Client: The target is a nitrite/sulfite reductase ferredoxin-like domain-containing protein from Negativicutes, and the binder is a 64-residue minibinder.

The target sequence is: MAGAFHFFAHEVGGYMDTKKWTEHFKRDLPVFYEATRKFYRKELEPGKYKGISGGFGCYGERGAESTMLRLRFAGGIIEQRDLQSLITLIEKHKVEMVHYTTCQSLQLHHLTETQVLSLTADPL

The starting design is: QEAVFYIRENPEEAGKLAELARRLLEMLIAAAAEAAEEGEPVEVQVSPRVRVRIDPGVRIERIN

Folding the sequences together gives this model.
Amino acid sequence: MAGAFHFFAHEVGGYMDTKKWTEHFKRDLPVFYEATRKFYRKELEPGKYKGISGGFGCYGERGAESTMLRLRFAGGIIEQRDLQSLITLIEKHKVEMVHYTTCQSLQLHHLTETQVLSLTADPL
Amino acid sequence: QEAVFYIRENPEEAGKLAELARRLLEMLIAAAAEAAEEGEPVEVQVSPRVRVRIDPGVRIERIN
């Protein structure tokens, strides 16, 4: 499995539109990683970053010093195993801020470049 | 405008991580109730490193 992110983050794995996302995911992941590196090096404008990163549920935060990663759960259901995996990911990747928002969205905030790359690459 | 998160517990699952998940769920439910009562976001420190923020339109329900 290409990271636990795909299990939690439908936009990263393309769960909600699987016929299209499987091919885009394989092609677009390297592009997402390169854009993320450029974003943190101030080599890519936030608006242009959003155009690339948004399909992976990743967005620059105000001030362009950090990013947020959005996770979605189908039907708003989080299995206990998923909550346990989330705890493990948060601890392993040293995430500091989790936000439960409306629209059944869970957000990981204040991410560094290293955290974004490690979270999206984690097989867990 | 409400969003409901349904969290399905497995009471038979054992171990430290399962215990942490159950404690986290209790904290999330309490924080969501407080946010709804206050009409404002609530933040809870769930560990020395991690804070959780819950908006007032969020409900968290335990299911089996």

How does it sit on the target?

Consultant: Every structure and binding effect we discuss is computed, with none measured. The binder pairs backbone to backbone with the target along two stretches. In its first strand, Y6 and R8 pair with target G76, I78 and Q80, and R8 makes a salt bridge with target E79. In and just after its third strand, R51, R53 and D55 pair with target E96, V98 and Y100.

The binder's helix lays L17, A21 and L24 against a target helix bearing L83, Q84 and I87, with binder V50 nearby on target I90. Binder F5, L28, V52, I54 and V58 gather around target Y100.

Client: What does L24W do?

Consultant: The predicted effect is positive, and this variant becomes the current lead. The helix leucine rests against target L83 and I87, whereas tryptophan covers I87 and reaches I90. Binder L20 takes over from L17 on I87, and binder S47 gains a hydrogen bond to target E91. The broad ring probably fits this hydrophobic patch better.

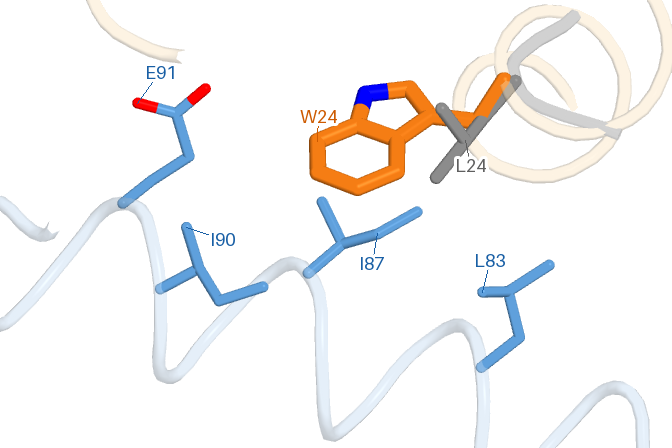
L24W is shown near target L83, I87, I90 and E91, with the old side chain gray, the new one orange and target residues blue. The close-ups each come from a single predicted structure, whose polar contacts are dashed; the description keeps to bonds found in a majority of the models.

Client: And M27L, further along the helix?

Consultant: It is predicted to be harmless but no help, so the current lead stands. Neither methionine nor leucine keeps a lasting contact with the target here.

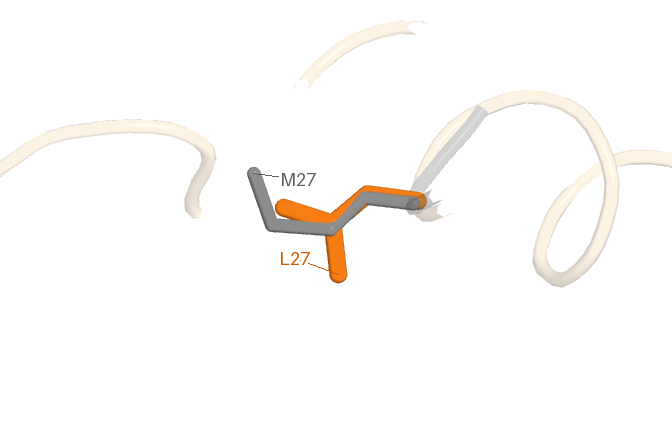
M27L is shown with no target residue near enough to draw.

Client: What about R53L in the third strand?

Consultant: The predicted effect is neutral, and the current lead keeps arginine. Either residue pairs with the backbone of target V98 and Y100 and lies against H99, so the charge seems dispensable.

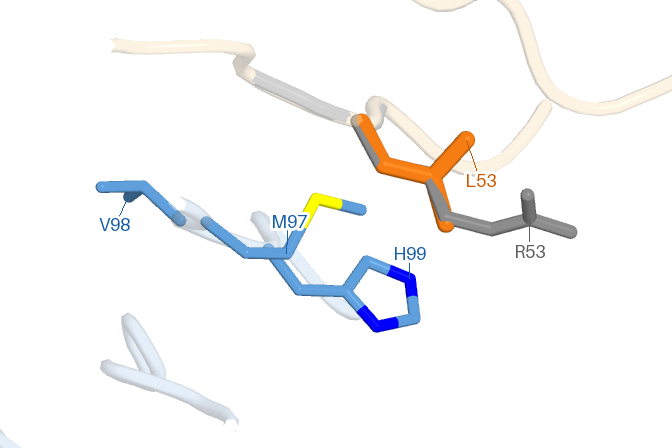
R53L appears beside target M97, V98 and H99.

Client: How does R22K fare?

Consultant: Predicted binding is about the same, so the edit is left out. The helix arginine only grazes target Q80, and lysine has no persistent partner. Binder E13 trades a hydrogen bond to target Q84 for contact with Q80, with no evident net benefit.

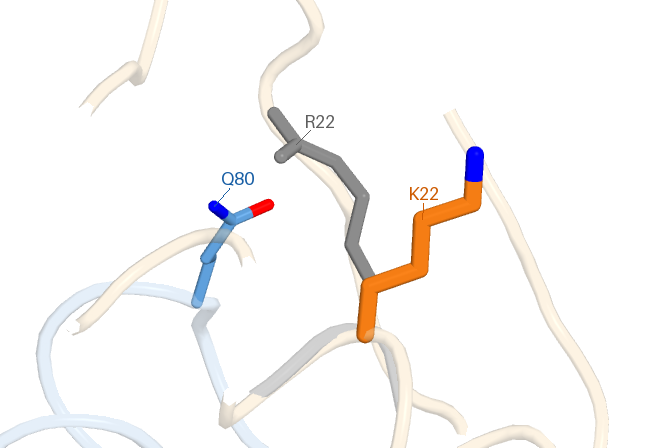
R22K is drawn with target Q80.

Client: What happens with V52L?

Consultant: It is predicted to be harmless, without displacing the current lead. Valine in the third strand touches target V98 and Y100, while leucine keeps only V98. The position appears to tolerate a somewhat larger hydrophobic residue.

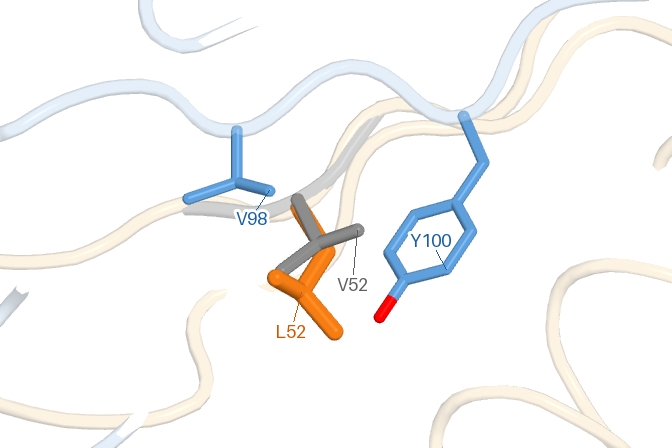
V52L is shown next to target V98 and Y100.

Client: And L17E, back on the helix?

Consultant: This edit is predicted to be helpful and joins L24W in the current lead. Glutamate lies against target Q84 just as leucine does. Around it, binder N10 and E13 gain contact with target Q80, and binder A21 with Q84. Since position 17 no longer touches target I87, a polar side chain may better suit its remaining, polar neighbor.

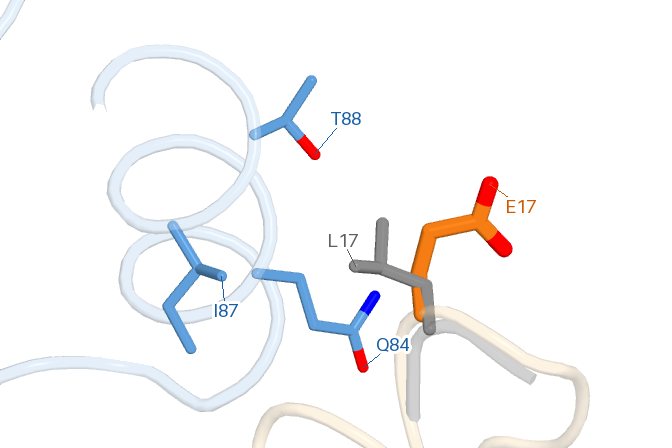
L17E appears with target Q84, I87 and T88.

Client: What does V4T+R53L give?

Consultant: The predicted effect is positive, and both edits enter the current lead. The contacts don't explain it: position 4 in the first strand keeps its backbone hydrogen bond to target Q104, and position 53 keeps its pairing with target V98 and Y100 and its contact with H99. The neutral result for R53L alone points toward threonine, but that comparison uses an earlier lead, so the credit is uncertain.

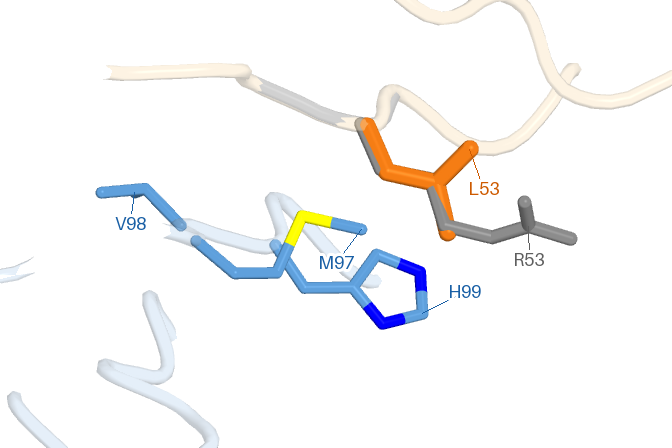
The R53L edit of this pair is shown with target M97, V98 and H99.

Client: How about E9L, in the loop after the first strand?

Consultant: No real change is predicted, and E9 stays. Glutamate hardly reaches target Q80, while leucine settles against Q80 and L83. Neighboring contacts rearrange, and binder E13 loses a salt bridge with target R81, which may offset the added packing.

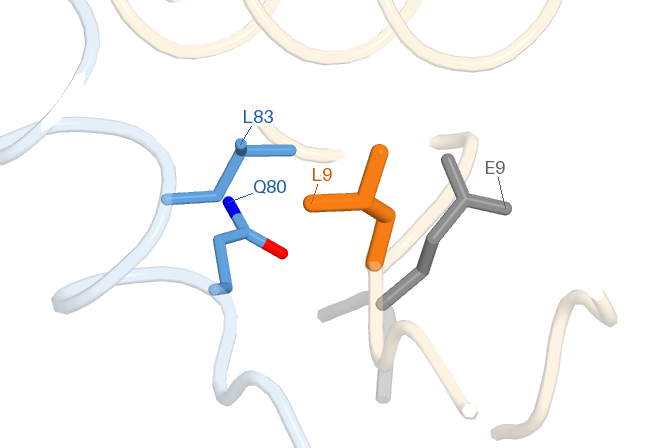
E9L is drawn beside target Q80 and L83.

Client: And R8D+E9S?

Consultant: The pair is predicted to be harmful and is dropped. Aspartate at position 8 keeps the backbone pairing with target I78 but loses that with Q80, along with arginine's salt bridge to E79. Serine at position 9, like glutamate, only brushes Q80. Placing a negative charge beside target E79 is a plausible cause, though the edits aren't separated and binder E13 also loses its salt bridge with target R81.

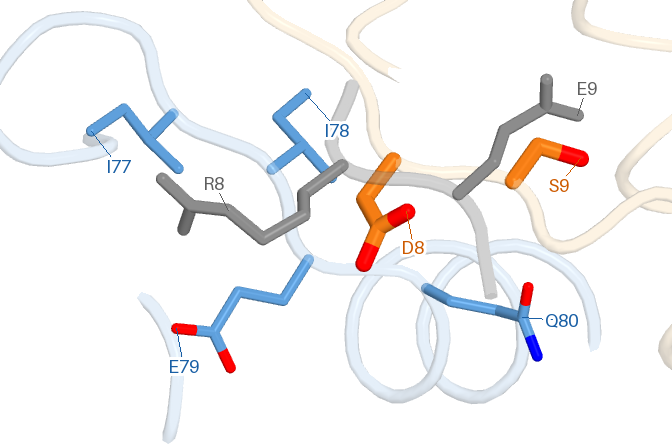
R8D+E9S is shown with target I77, I78, E79 and Q80.

Client: What does R51L do in the third strand?

Consultant: Its predicted effect is neutral, leaving the current lead as it is. Leucine preserves the backbone pairing with target E96 and V98 and adds contact with M97, while binder V52 slips off V98. The backbone seems to matter more here than the charge.

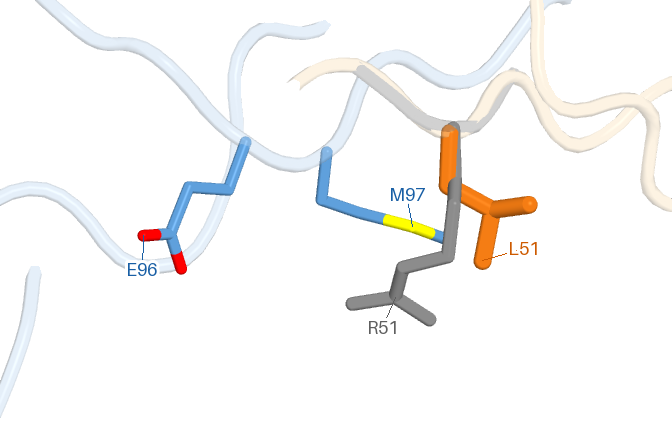
R51L appears next to target E96 and M97.

Client: What about T4I?

Consultant: The predicted effect is negative, so threonine stays. The backbone hydrogen bond to target Q104 survives, and the contacts offer no clear cause. Isoleucine and the original valine are branched like threonine but lack its hydroxyl, so this position may prefer some polarity.

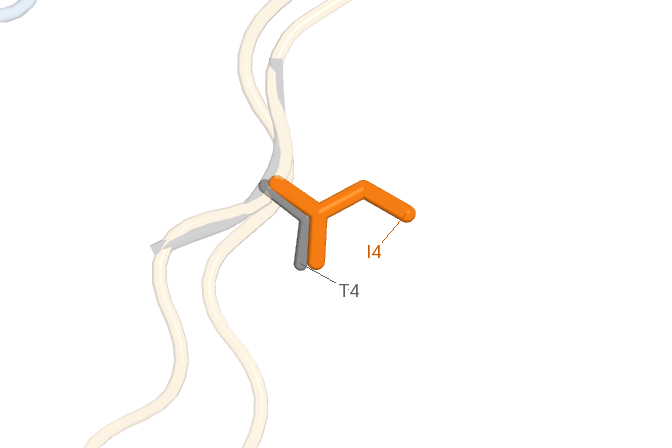
T4I is shown without target residues, as none is close enough to draw.

Client: How does V50H come out?

Consultant: It is predicted to be very harmful and is discarded. Valine, in the third strand, sits against target I90. Histidine touches I90, E91 and K94 and hydrogen-bonds to the backbone of target V95, but binder S47 loses its bond to E91 and binder R49 loses contact with target E96. A larger, polar ring probably disrupts a spot suited to a compact hydrophobic group, despite touching more of the target.

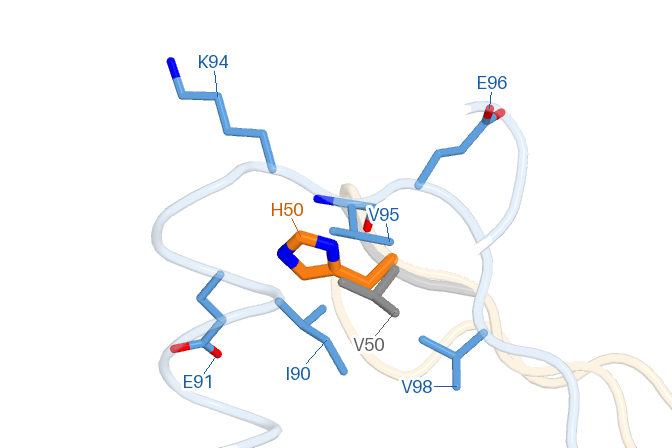
V50H is drawn among target I90, E91, K94, V95, E96 and V98.

Client: And E43Q in the second strand?

Consultant: The prediction is essentially unchanged, as is the current lead. Glutamate makes only glancing contact with target M97, and glutamine holds none, so this charge appears to contribute little.

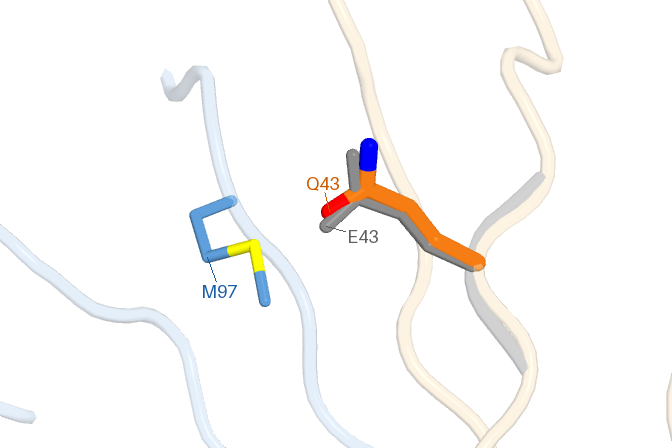
E43Q is shown near target M97.

Client: What happens with L53K?

Consultant: It is predicted to be harmless, with no gain, so leucine remains. Lysine keeps the pairing with target V98 and Y100 and the contact with H99. Arginine, leucine and lysine all serve here, as you might expect where the main bonds come from the backbone.

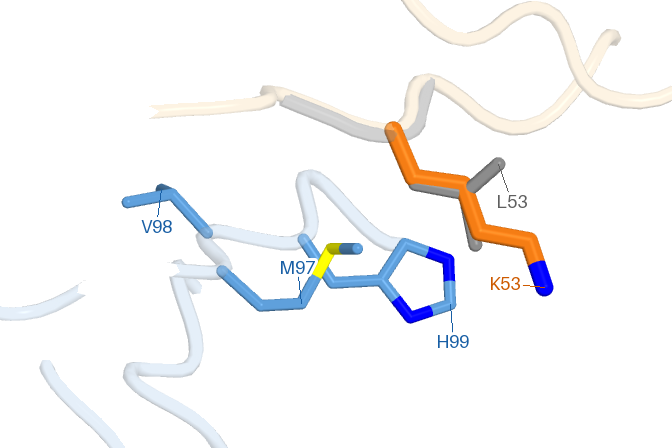
L53K appears with target M97, V98 and H99.

Client: What about Y6H+R8L in the first strand?

Consultant: Together their predicted effect is negative, and neither is kept. Both positions retain their backbone pairing, and histidine touches target I77 as tyrosine does. Leucine lies against target I77 and E79 but cannot form the salt bridge, and binder T4 loses its bond to target Q104. R8D+E9S also removes that bridge, which suggests it matters, although neither variant changes R8 alone.

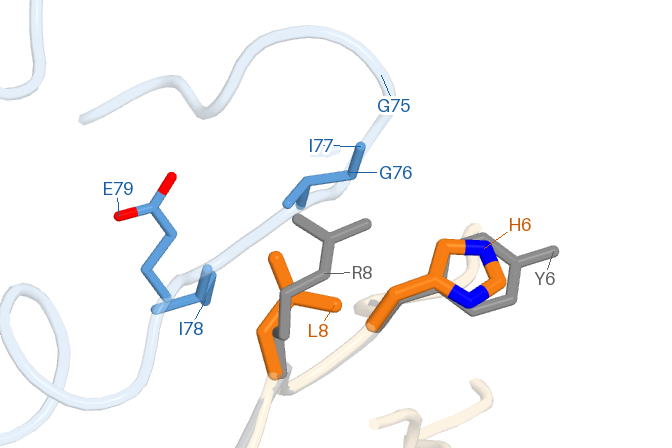
Y6H+R8L is shown along target G75, G76, I77, I78 and E79.

Client: And R51P?

Consultant: The predicted effect is strongly negative, so arginine stays. Proline still pairs with target V98 and touches E96, but the backbone pairing with E96 is gone. Binder S47 also loses its bond to target E91, and binder R49 its packing against target K94. Since leucine is tolerated here, the likely cause is proline's backbone, which has no amide hydrogen to donate and fits poorly in a strand.

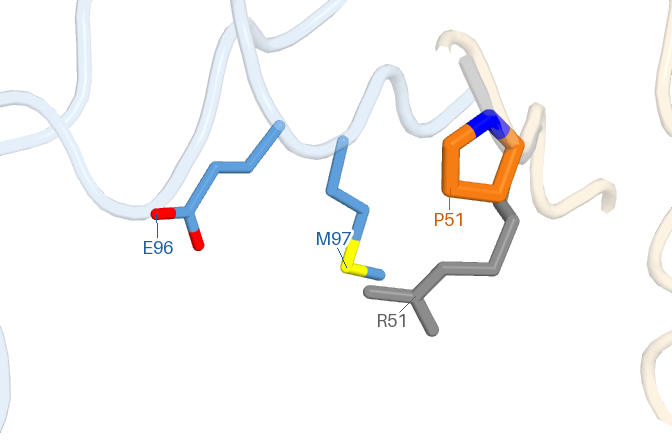
R51P is drawn beside target E96 and M97.

Client: What does N10Q+L28E do?

Consultant: This variant is predicted to be helpful and becomes the current lead. In the loop, asparagine's packing against target Q80 gives way to a backbone hydrogen bond with it. On the helix, glutamate keeps leucine's contact with target Y100 and adds a hydrogen bond, plausibly through the tyrosine hydroxyl. Binder E13 and V52 lose their packing against target Q80 and V98, respectively. Either edit, or both, could account for the gain.

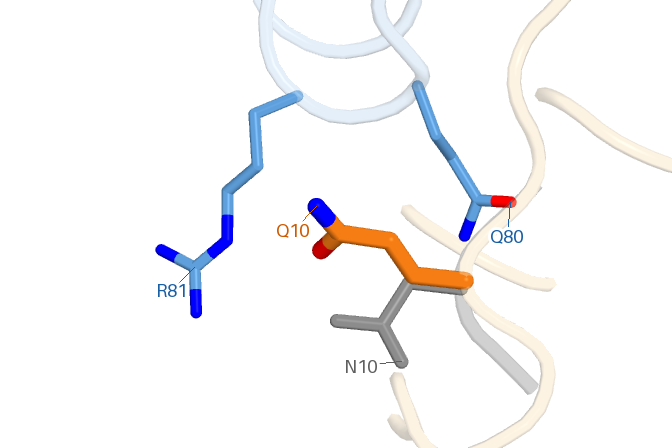
The N10Q edit of this pair appears with target Q80 and R81.

Client: How about E2N, near the binder's N-terminus?

Consultant: It is predicted to make little difference and isn't adopted. Glutamate just skims target T102, whereas asparagine pairs with the backbone of target C103 and Q104 and rests against Q104. Binder A3 loses its own contact with Q104, so the changes may cancel.

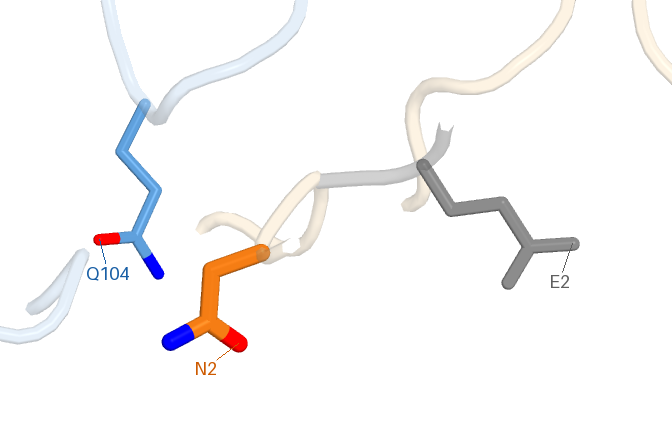
E2N is shown near target Q104, with the old binder laid onto the new pose.

Client: Which design is best overall?

Consultant: The one carrying V4T+N10Q+L17E+L24W+L28E+R53L. Its predicted binding is far better than that of the starting design, and its interface is modelled with confidence.

Its sequence is: QEATFYIREQPEEAGKEAELARRWLEMEIAAAAEAAEEGEPVEVQVSPRVRVLIDPGVRIERIN

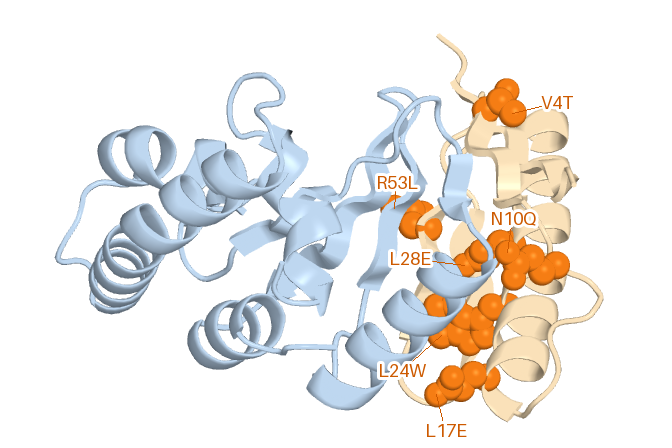
The whole final complex is shown with the target pale blue, the binder pale orange and the side chains that differ from the start as orange spheres.

Client: So what does this target want from a binder?

Consultant: The predictions favor intact backbone pairing along both stretches: binder Y6 and R8 with target G76, I78 and Q80, and binder positions 51, 53 and 55 with target E96, V98 and Y100. Positions 51 and 53 accept either arginine or leucine, while position 8 probably benefits from arginine facing target E79.

Against target I87 and I90, they favor hydrophobic side chains sized to their places, with a large tryptophan at binder position 24 and a compact valine at 50. Target Y100 stays surrounded by binder F5, V52, I54, V58 and I60, though only position 52 among these is varied. Beside polar target groups, they favor glutamate at binder position 17 and, as a pair, glutamine at 10 with glutamate at 28. Threonine is preferred to isoleucine at position 4.

They argue most strongly against proline at binder position 51 and histidine at 50, and also against the paired edits that remove R8. Edits at binder positions 22, 27 and 43, which scarcely meet the target, bring no predicted benefit, and neither do the added contacts at 2 and 9, where neighboring residues give up contacts of their own.